Designing an antibody against a DUF35 domain-containing protein

The site on this DUF35 domain-containing protein poses a mixed chemical problem. Its strands expose greasy side chains among small hydroxyl groups, while its loops carry charged residues. An antibody must cover the nonpolar surface and still offer partners to any polar groups that it hides from water.

The target sequence is: MTVARFWRKIPQRYNLVGTKCETCGRHFFPPRTFCPDCRRNGKIVDHKFAGFGTIVTYSVIQTEPDQFASPGPYVLAIIKLDEGPQMTSQIICDPKDVKIGMRVRSVFRRIATDGESGIIHYGTKFVPVE

The starting antibody Fv is: VH: QVQLVQSGAEVKKPGASVKVSCKAFGYTFTSSYIHWVRQAPGQGLEWVGWINPSSGKTNYAQKFQGRVTMTRDTSISTAYMELSRLRSDDTAVYYCARSGLDPTSGRLLDYWGQGTMVTVSS VL: DIQMTQSPSSVSASVGDRVTIACRASQSIGFLLNWYQQRPGKAPQLLIYALFYLASGVPSRFSGSGSGTDFTLTINSLQPEDFATYYCQQAYSSSWTFGGGTKLEIK

The two are predicted to dock like this:
């Protein structure tokens, strides 16, 4: 008889956890195990990003196959997080409203569903800040 | 560790069909798309299409519509590409490669199989 | 289909040189451009994605730049292991296309 309940955590990337070097203060996303500026003198620790950032650039996707099943156009962007690192993500907004320099914040959303299994995959997306 | 392992080289006559396999290791097979890309000898890369292993849905490049069929067997974590009515200009190395499920990781091919040489000659 | 044109088709350079490779799309693809490295007899490997992000394990001497239709891969301080063919690839449309490749020969 097994008494352990098996809980699987969704991959760490949707928690916006990267690293910070405590020696120089530089932040990294994706996480790094070494600080390139401090090398052996660096002290790398985990860092949860606040989830605020600014759109550096974006692309409006007009049409795609059933791969990402969307009823209309959607926005992919490069976002500069306030801590410094850049990342790519979807922006949940009316594509007509998106612009370079727009302030965004992270949200936890459905990113994919396995067809037959029905398993829902979650991850980080961004929405405009008011 | 993520790995894609393909079936061995094939020699076929014009008009025949070939079926190449791609077995996935080190990740949940249904959590990624499988793409097929070919490379004729001395030539560049040509995208053939993709399959979603979870749903079985496919998307083929226009050039291959009507001649290519992509399938999978989730019980053995294996994707297949079948190309029919082979011609000599179908001689190429056929690669499988994976992409993510979301709109960002789904727009790159992060891991590739070793390739399968298919030779079509009389 | 979106046509991707690479130039030059080949280049010969010495260890330590700076090499640039150009890629042009027939229409705007935003930032959705990838670069792959293929060493002789090997499968391609992801080098750069989303215009300028280095794939895991890729040395910092590689960089990508550009926008819209015009893109550049730069290799600073060329190393012997950089002998390969480089392909750009657009991931904007539902039908992906690669450039014709640029073969880098190391003297």
């Amino acid at each position: 008889m097994t008494v352990a309940r098996f809980w699987r955590k969704i991959p760490q990337r949707y928690n916006l956890v990267g690293t910070k070097c405590e020696t120089c203060g530089r932040h990294f996303f994706p996480p790094r195990t070494f600080c390139p500026d401090c090398r052996r003198n660096g002290k790398i620790v985990d860092h949860k990003f606040a989830g605020f950032g600014t759109i550096v650039t974006y692309s409006v996707i007009q049409t795609e196959p059933d791969q990402f099943a969307s009823p209309g156009p959607y926005v992919l962007a490069i976002i500069k997080l306030d801590e410094g690192p850049q990342m790519t993500s979807q922006i949940i907004c009316d594509p007509k409203d998106v612009k370079i320099g727009m302030r965004v914040r992270s949200v936890f959303r459905r990113i994919a569903t396995d067809g037959e299994s029905g398993i829902i995959h979650y991850g980080t997306k961004f929405v405009p800040v008011e | 560790q993520v790995q894609l392992v393909q079936s061995g080289a094939e020699v076929k006559k014009p008009g025949a069909s070939v079926k190449v396999s791609c077995k996935a290791f080190g990740y949940t097979f249904t959590s990624s798309y499988i793409h097929w890309v070919r490379q004729a000898p001395g030539q560049g890369l040509e995208w053939v299409g993709w399959i979603n292993p979870s749903s079985g849905k496919t998307n083929y490049a226009q050039k291959f519509q009507g001649r290519v069929t992509m399938t999978r067997d989730t019980s053995i974590s294996t994707a297949y590409m079948e190309l029919s009515r082979l011609r000599s200009d179908d001689t190429a190395v056929y690669y499988c490669a994976r992409s993510g499920l979301d709109p960002t990781s789904g727009r790159l091919l992060d891991y590739w199989g070793q390739g399968t040489m298919v030779t079509v000659s009389s | 289909d979106i046509q991707m044109t690479q130039s030059p088709s080949s280049v010969s350079a010495s260890v330590g040189d700076r090499v640039t490779i150009a890629c042009r799309a027939s229409q705007s693809i935003g930032f959705l451009l990838n670069w792959y490295q293929q060493r002789p007899g090997k499968a391609p490997q992801l080098l750069i994605y989303a215009l300028f992000y280095l794939a895991s394990g890729v040395p910092s001497r590689f960089s990508g730049s550009g926008s819209g239709t015009d893109f550049t891969l730069t290799i600073n301080s060329l190393q012997p292991e950089d002998f390969a063919t480089y392909y750009c690839q657009q991931a904007y449309s539902s039908s992906w296309t690669f450039g014709g490749g640029t073969k880098l020969e190391i003297k």

Heavy- and light-chain residues carry the prefixes H: and L:, and unprefixed residues belong to the target. Numbering runs sequentially along each chain, without an antibody numbering scheme. All structures and binding effects here come from computation, and none from laboratory measurement.

1. Q: In CDR-H3, H:R107 lies against I61 and L76, forms a salt bridge with E64 and hydrogen-bonds to Y74. What does H:R107F do? A: It is expected to reduce affinity, so the starting design remains the running best. Phenylalanine keeps only L76, and the antibody shifts, losing the contacts of H:Y33 and H:W50 with Q67. H:K57 picks up E64, but that apparently cannot make up for arginine's reach and polar tip.

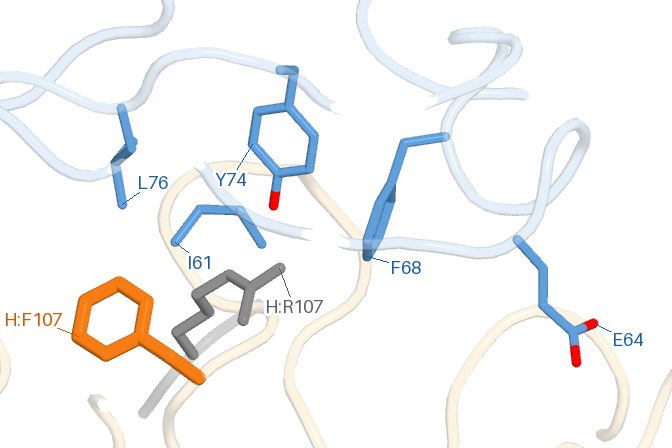
H:R107F is shown with I61, E64, Y74 and L76, with the old side chain gray, the new one orange and target residues blue. In every panel, a dashed line is a polar contact in that particular model; a bond that most other predictions lack is treated as absent in the text.

2. Q: L:Y53, in CDR-L2, rests on Q86 and T88. How does L:Y53Q fare? A: This variant is more likely to bind, by the model, and becomes the running best. Glutamine trades the ring's packing for a hydrogen bond to the backbone of Q86, while H:K57 loses its packing against D66. A smaller amide may suit this polar stretch of strand better than a bulky ring.

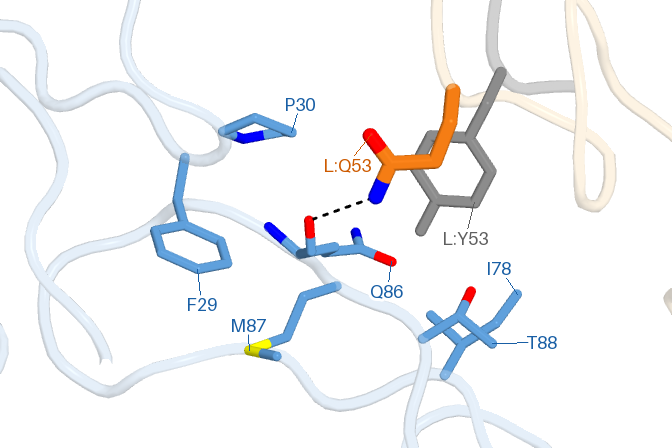
L:Y53Q is shown beside Q86, M87 and T88.

3. Q: H:T104, in CDR-H3, sits against T88 and S89. What happens when H:T104V swaps its hydroxyl for a methyl group? A: Predicted affinity stays about the same, and threonine is retained. Valine touches the same residues, which suggests that their shared branched shape matters more here than the hydroxyl.

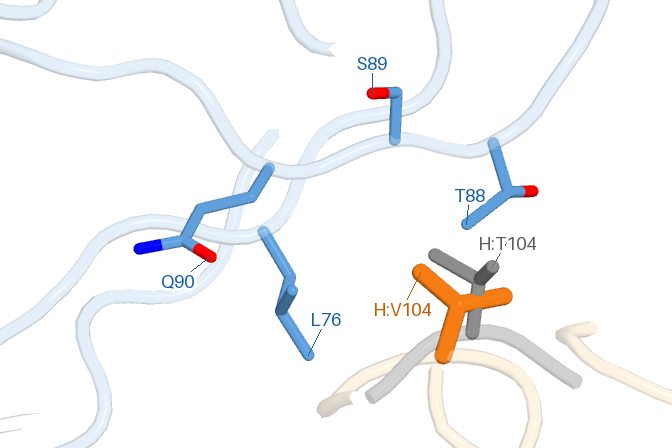
H:T104V appears with L76, T88, S89 and Q90.

4. Q: H:T30, in CDR-H1, only grazes D114. What is the effect of H:T30K? A: The mutation is computed to be neutral and is not kept. Lysine also just brushes D114, although H:S54 gains a hydrogen bond to that residue's backbone. The opposite charges form no steady salt bridge, perhaps because both stay well hydrated.

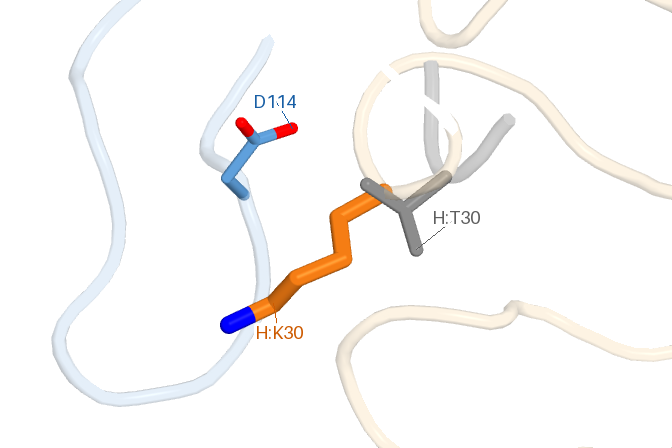
H:T30K is drawn with D114.

5. Q: L:F31, in CDR-L1, spreads across T57, Y58, S59, L76, A77, I78 and T88. How does the complex respond to L:F31V? A: The mutation is predicted to destabilize it greatly, so phenylalanine stays. Valine packs against I78 alone, with a hydrogen bond from its backbone to S59. It is hydrophobic too, but probably much too short to cover these strands as a flat ring does.

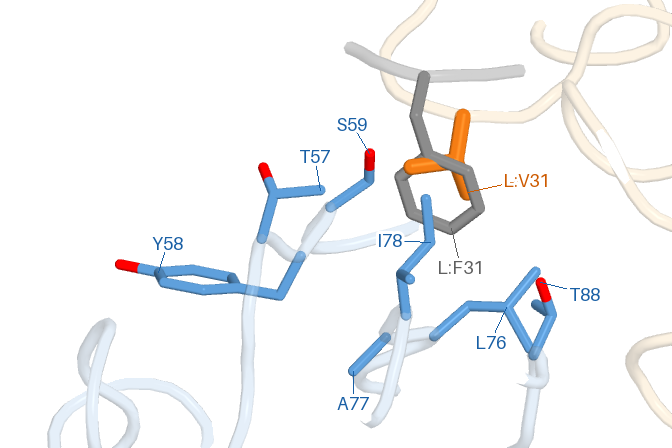
L:F31V is shown with T57, Y58, S59, L76, A77, I78 and T88.

6. Q: L:F31H puts a smaller, polar ring on the same strand patch that phenylalanine covers. What follows? A: The variant is less likely to bind, by the model, and is set aside. Histidine preserves much of the packing and hydrogen-bonds to S59 through both backbone and side chain, but loses A77 and T88. Its ring may explain why it suffers less than valine, while the new bonds seem not to repay the reduced coverage and the cost of burying polar atoms.

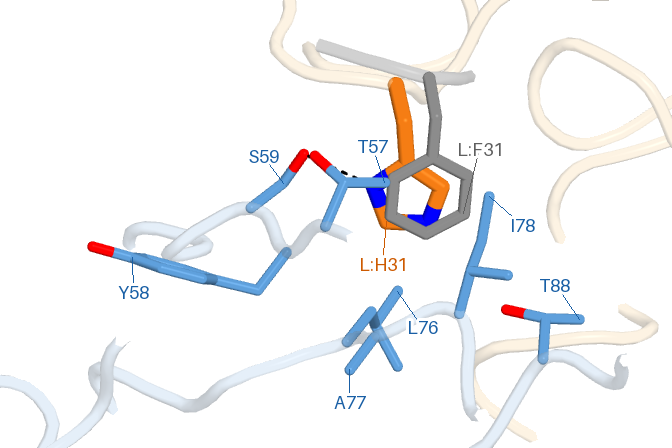
L:F31H appears among S59, L76, A77, I78 and T88.

7. Q: H:T28, in CDR-H1, has no lasting contact with the target. What does the longer side chain of H:T28M do? A: Expected affinity is essentially unchanged, and the running best stands. Methionine reaches I119, and H:W50 and H:K57 settle against D66. A contact at the rim may bury too little surface to pay for restraining a flexible side chain.

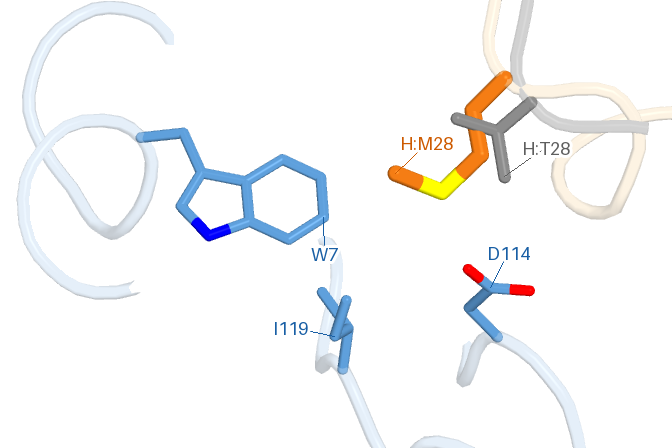
H:T28M is shown with W7, D114 and I119.

8. Q: H:T30 still only skims D114. How does the nonpolar replacement H:T30I fare? A: The model finds it about as likely to bind as the running best, so it is not adopted. Isoleucine leans on D114, and H:S31 gains a hydrogen bond to the same residue. Taken with the lysine variant, this suggests a tolerant position that contributes little.

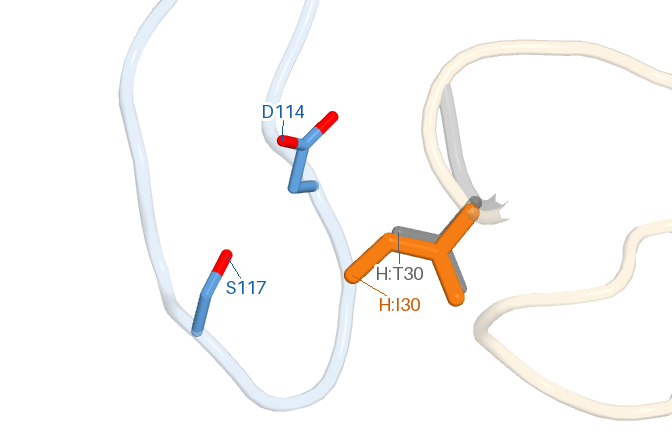
H:T30I is drawn with D114 and S117.

9. Q: L:Q53 hydrogen-bonds to the backbone of Q86. What if L:Q53N shortens it by one carbon? A: The predicted stability of the complex hardly moves, and glutamine stays. Asparagine bonds to T88 instead. Either amide seems able to find a partner along this strand, so the particular bond to Q86 is probably dispensable.

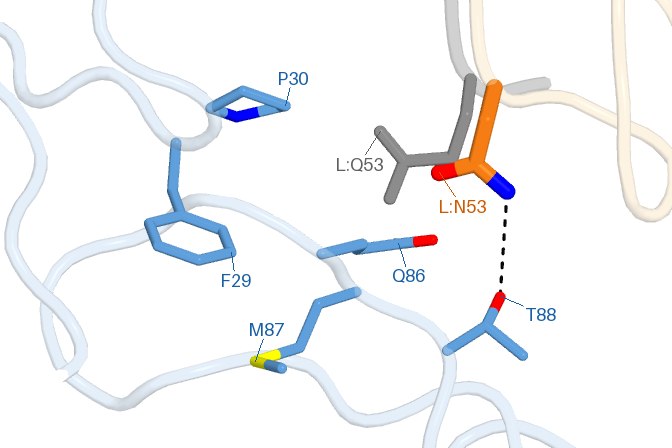
L:Q53N appears beside Q86, M87 and T88.

10. Q: L:G30, in CDR-L1, makes no steady contact with the target. What comes of giving it a side chain with L:G30T? A: The mutation is expected to enhance affinity, and it joins L:Y53Q in the running best. Threonine both packs against S59 and hydrogen-bonds to it, while H:K57 regains its packing on D66. The likely benefit is an extension of the patch beside L:F31, with one small polar residue meeting another.

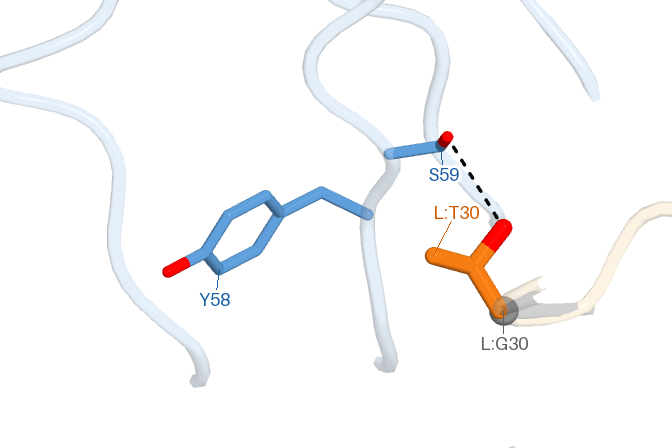
L:G30T is shown with Y58 and S59.

11. Q: In this running best, H:R107 touches I61 and L76 and hydrogen-bonds to Y74, without a salt bridge to E64. How does H:R107F fare in this setting? A: It is computed to be unfavorable, and arginine remains. Phenylalanine again holds only L76, and H:W50 loses Q67, although H:N52 and H:S55 gain hydrogen bonds to E64. Arginine's value therefore seems to go beyond the salt bridge, probably to its contacts with I61 and Y74.

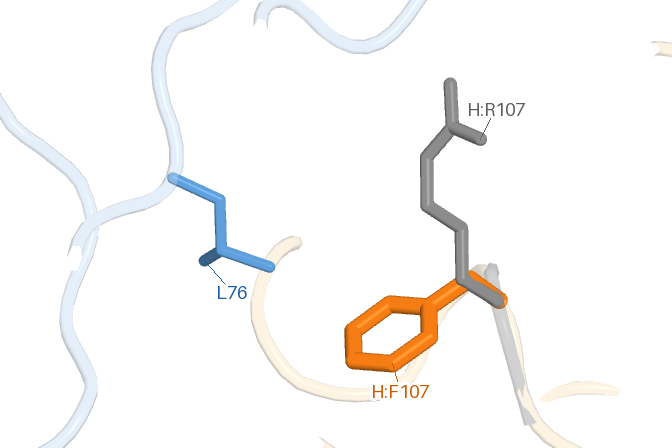
H:R107F is shown near L76, with the old binder laid onto the new pose.

12. Q: H:G106, in CDR-H3, hydrogen-bonds to Q67 through its backbone. What does H:G106R do? A: It is predicted to stabilize the complex and is carried into the running best. Arginine lies along E64, forms a salt bridge with it and hydrogen-bonds to S70. The antibody also repositions, so that H:Y33 moves from Q67 to D66, and H:W50 leaves Q67 and meets P65. A positive charge plausibly suits this acidic loop, though the rearranged contacts may share in the effect.

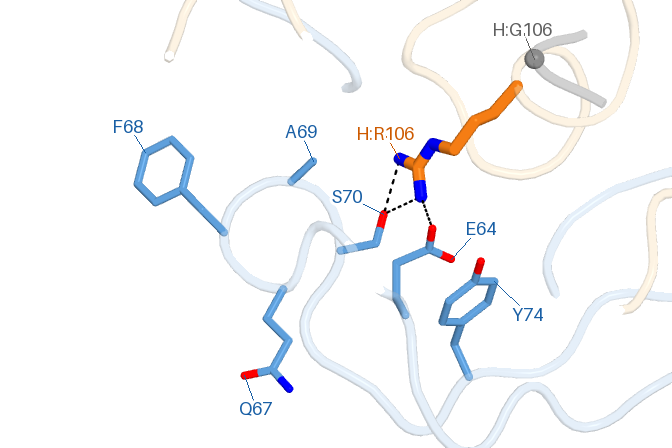
H:G106R appears with E64, Q67, S70 and Y74.

13. Q: H:P103, also in CDR-H3, rests against Y74. What is the result of H:P103F? A: The change is expected to reduce affinity, so proline stays. Phenylalanine keeps Y74 and adds S70 and Q90, but H:R106 loses its packing on E64 and its hydrogen bond to S70. The large ring may crowd that arginine, and removing proline may also loosen the loop.

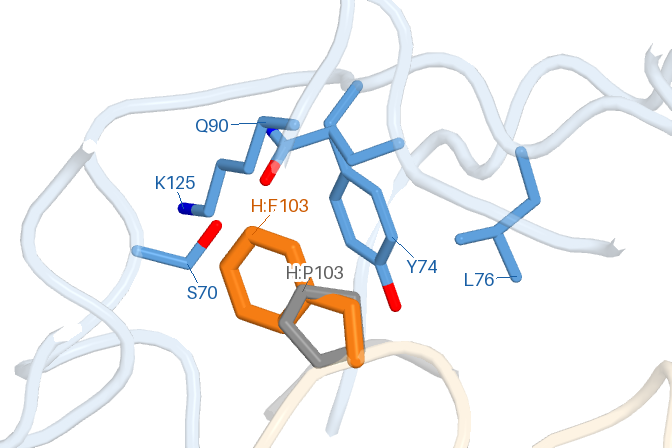
H:P103F is drawn with S70, Y74 and Q90.

14. Q: L:F31 still covers T57 to S59, L76 to I78, and T88. What happens when L:F31Y adds a hydroxyl? A: Computed affinity is about level, and phenylalanine is retained. Tyrosine preserves nearly all the packing and hydrogen-bonds to T88 and the backbone of A77, while H:T104 loses touch with T88. The large ring seems to do the work, and the new bonds may only repay the cost of taking the hydroxyl out of water.

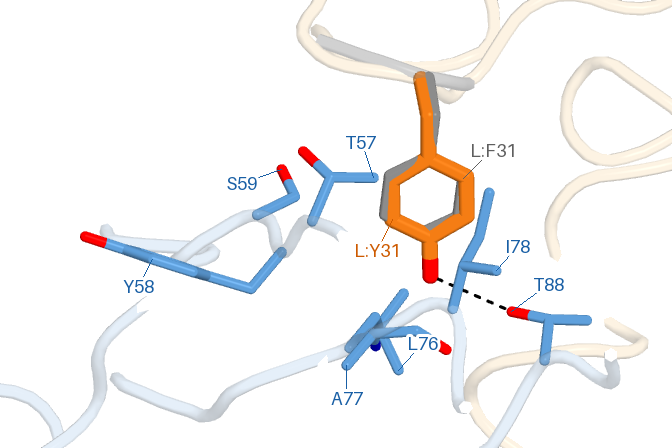
L:F31Y is shown among S59, L76, A77, I78 and T88.

15. Q: H:R107 now contacts I61, hydrogen-bonds to Y74 and, like H:R106, forms a salt bridge with E64. How does H:R107S fare? A: By the model, this variant is far less likely to bind, and it is discarded. Serine merely grazes L76, and the antibody shifts, with H:Y33 losing its packing on D66 and H:W50 losing both P65 and D66. The neighboring arginine apparently cannot substitute for H:R107, which may help hold the heavy chain in place.

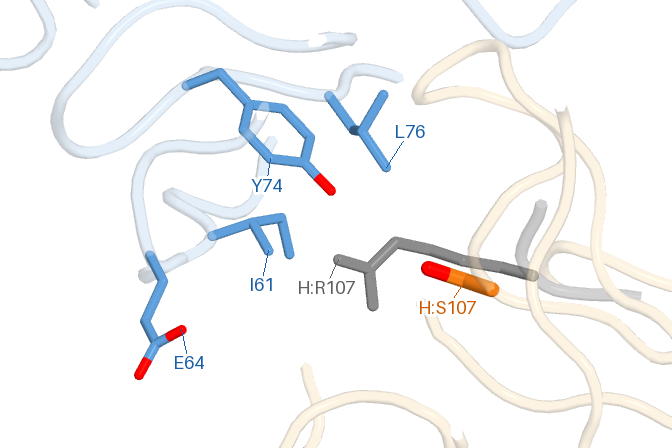
H:R107S appears with I61, E64, Y74 and L76.

The best design overall is L:Y53Q + L:G30T + H:G106R. By the model, it is far more likely to bind than the starting antibody, and its interface is predicted with confidence.

Its sequence is: VH: QVQLVQSGAEVKKPGASVKVSCKAFGYTFTSSYIHWVRQAPGQGLEWVGWINPSSGKTNYAQKFQGRVTMTRDTSISTAYMELSRLRSDDTAVYYCARSGLDPTSRRLLDYWGQGTMVTVSS VL: DIQMTQSPSSVSASVGDRVTIACRASQSITFLLNWYQQRPGKAPQLLIYALFQLASGVPSRFSGSGSGTDFTLTINSLQPEDFATYYCQQAYSSSWTFGGGTKLEIK

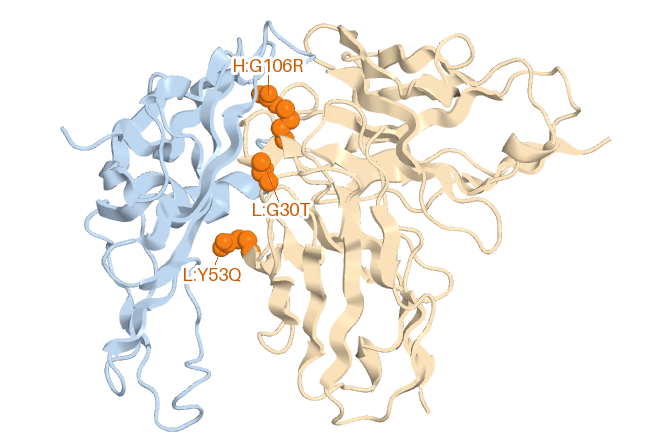
The whole final complex is shown with the target pale blue, the binder pale orange and the side chains that differ from the start as orange spheres.

On the target's strands, the predictions favor a large aromatic ring at L:31, either phenylalanine or tyrosine, with threonine beside it at L:30 to meet S59. At L:53 they prefer an amide to tyrosine, although this residue is not among the final design's main contacts, so the reason remains uncertain.

Toward the acidic loop, the predictions favor arginine at both H:106 and H:107, which share E64 and between them reach S70, I61 and Y74. H:Y33 and H:W50 support them at P65 and D66. Proline is preferred to phenylalanine at H:103, and either threonine or valine serves at H:104.

The changes to avoid, by the model, are a smaller side chain at L:31, phenylalanine or serine at H:107, and a bulky ring at H:103. The mutations tried at H:28 and H:30 bring no predicted gain despite adding contacts, so a new contact is best judged by where it sits and what it displaces.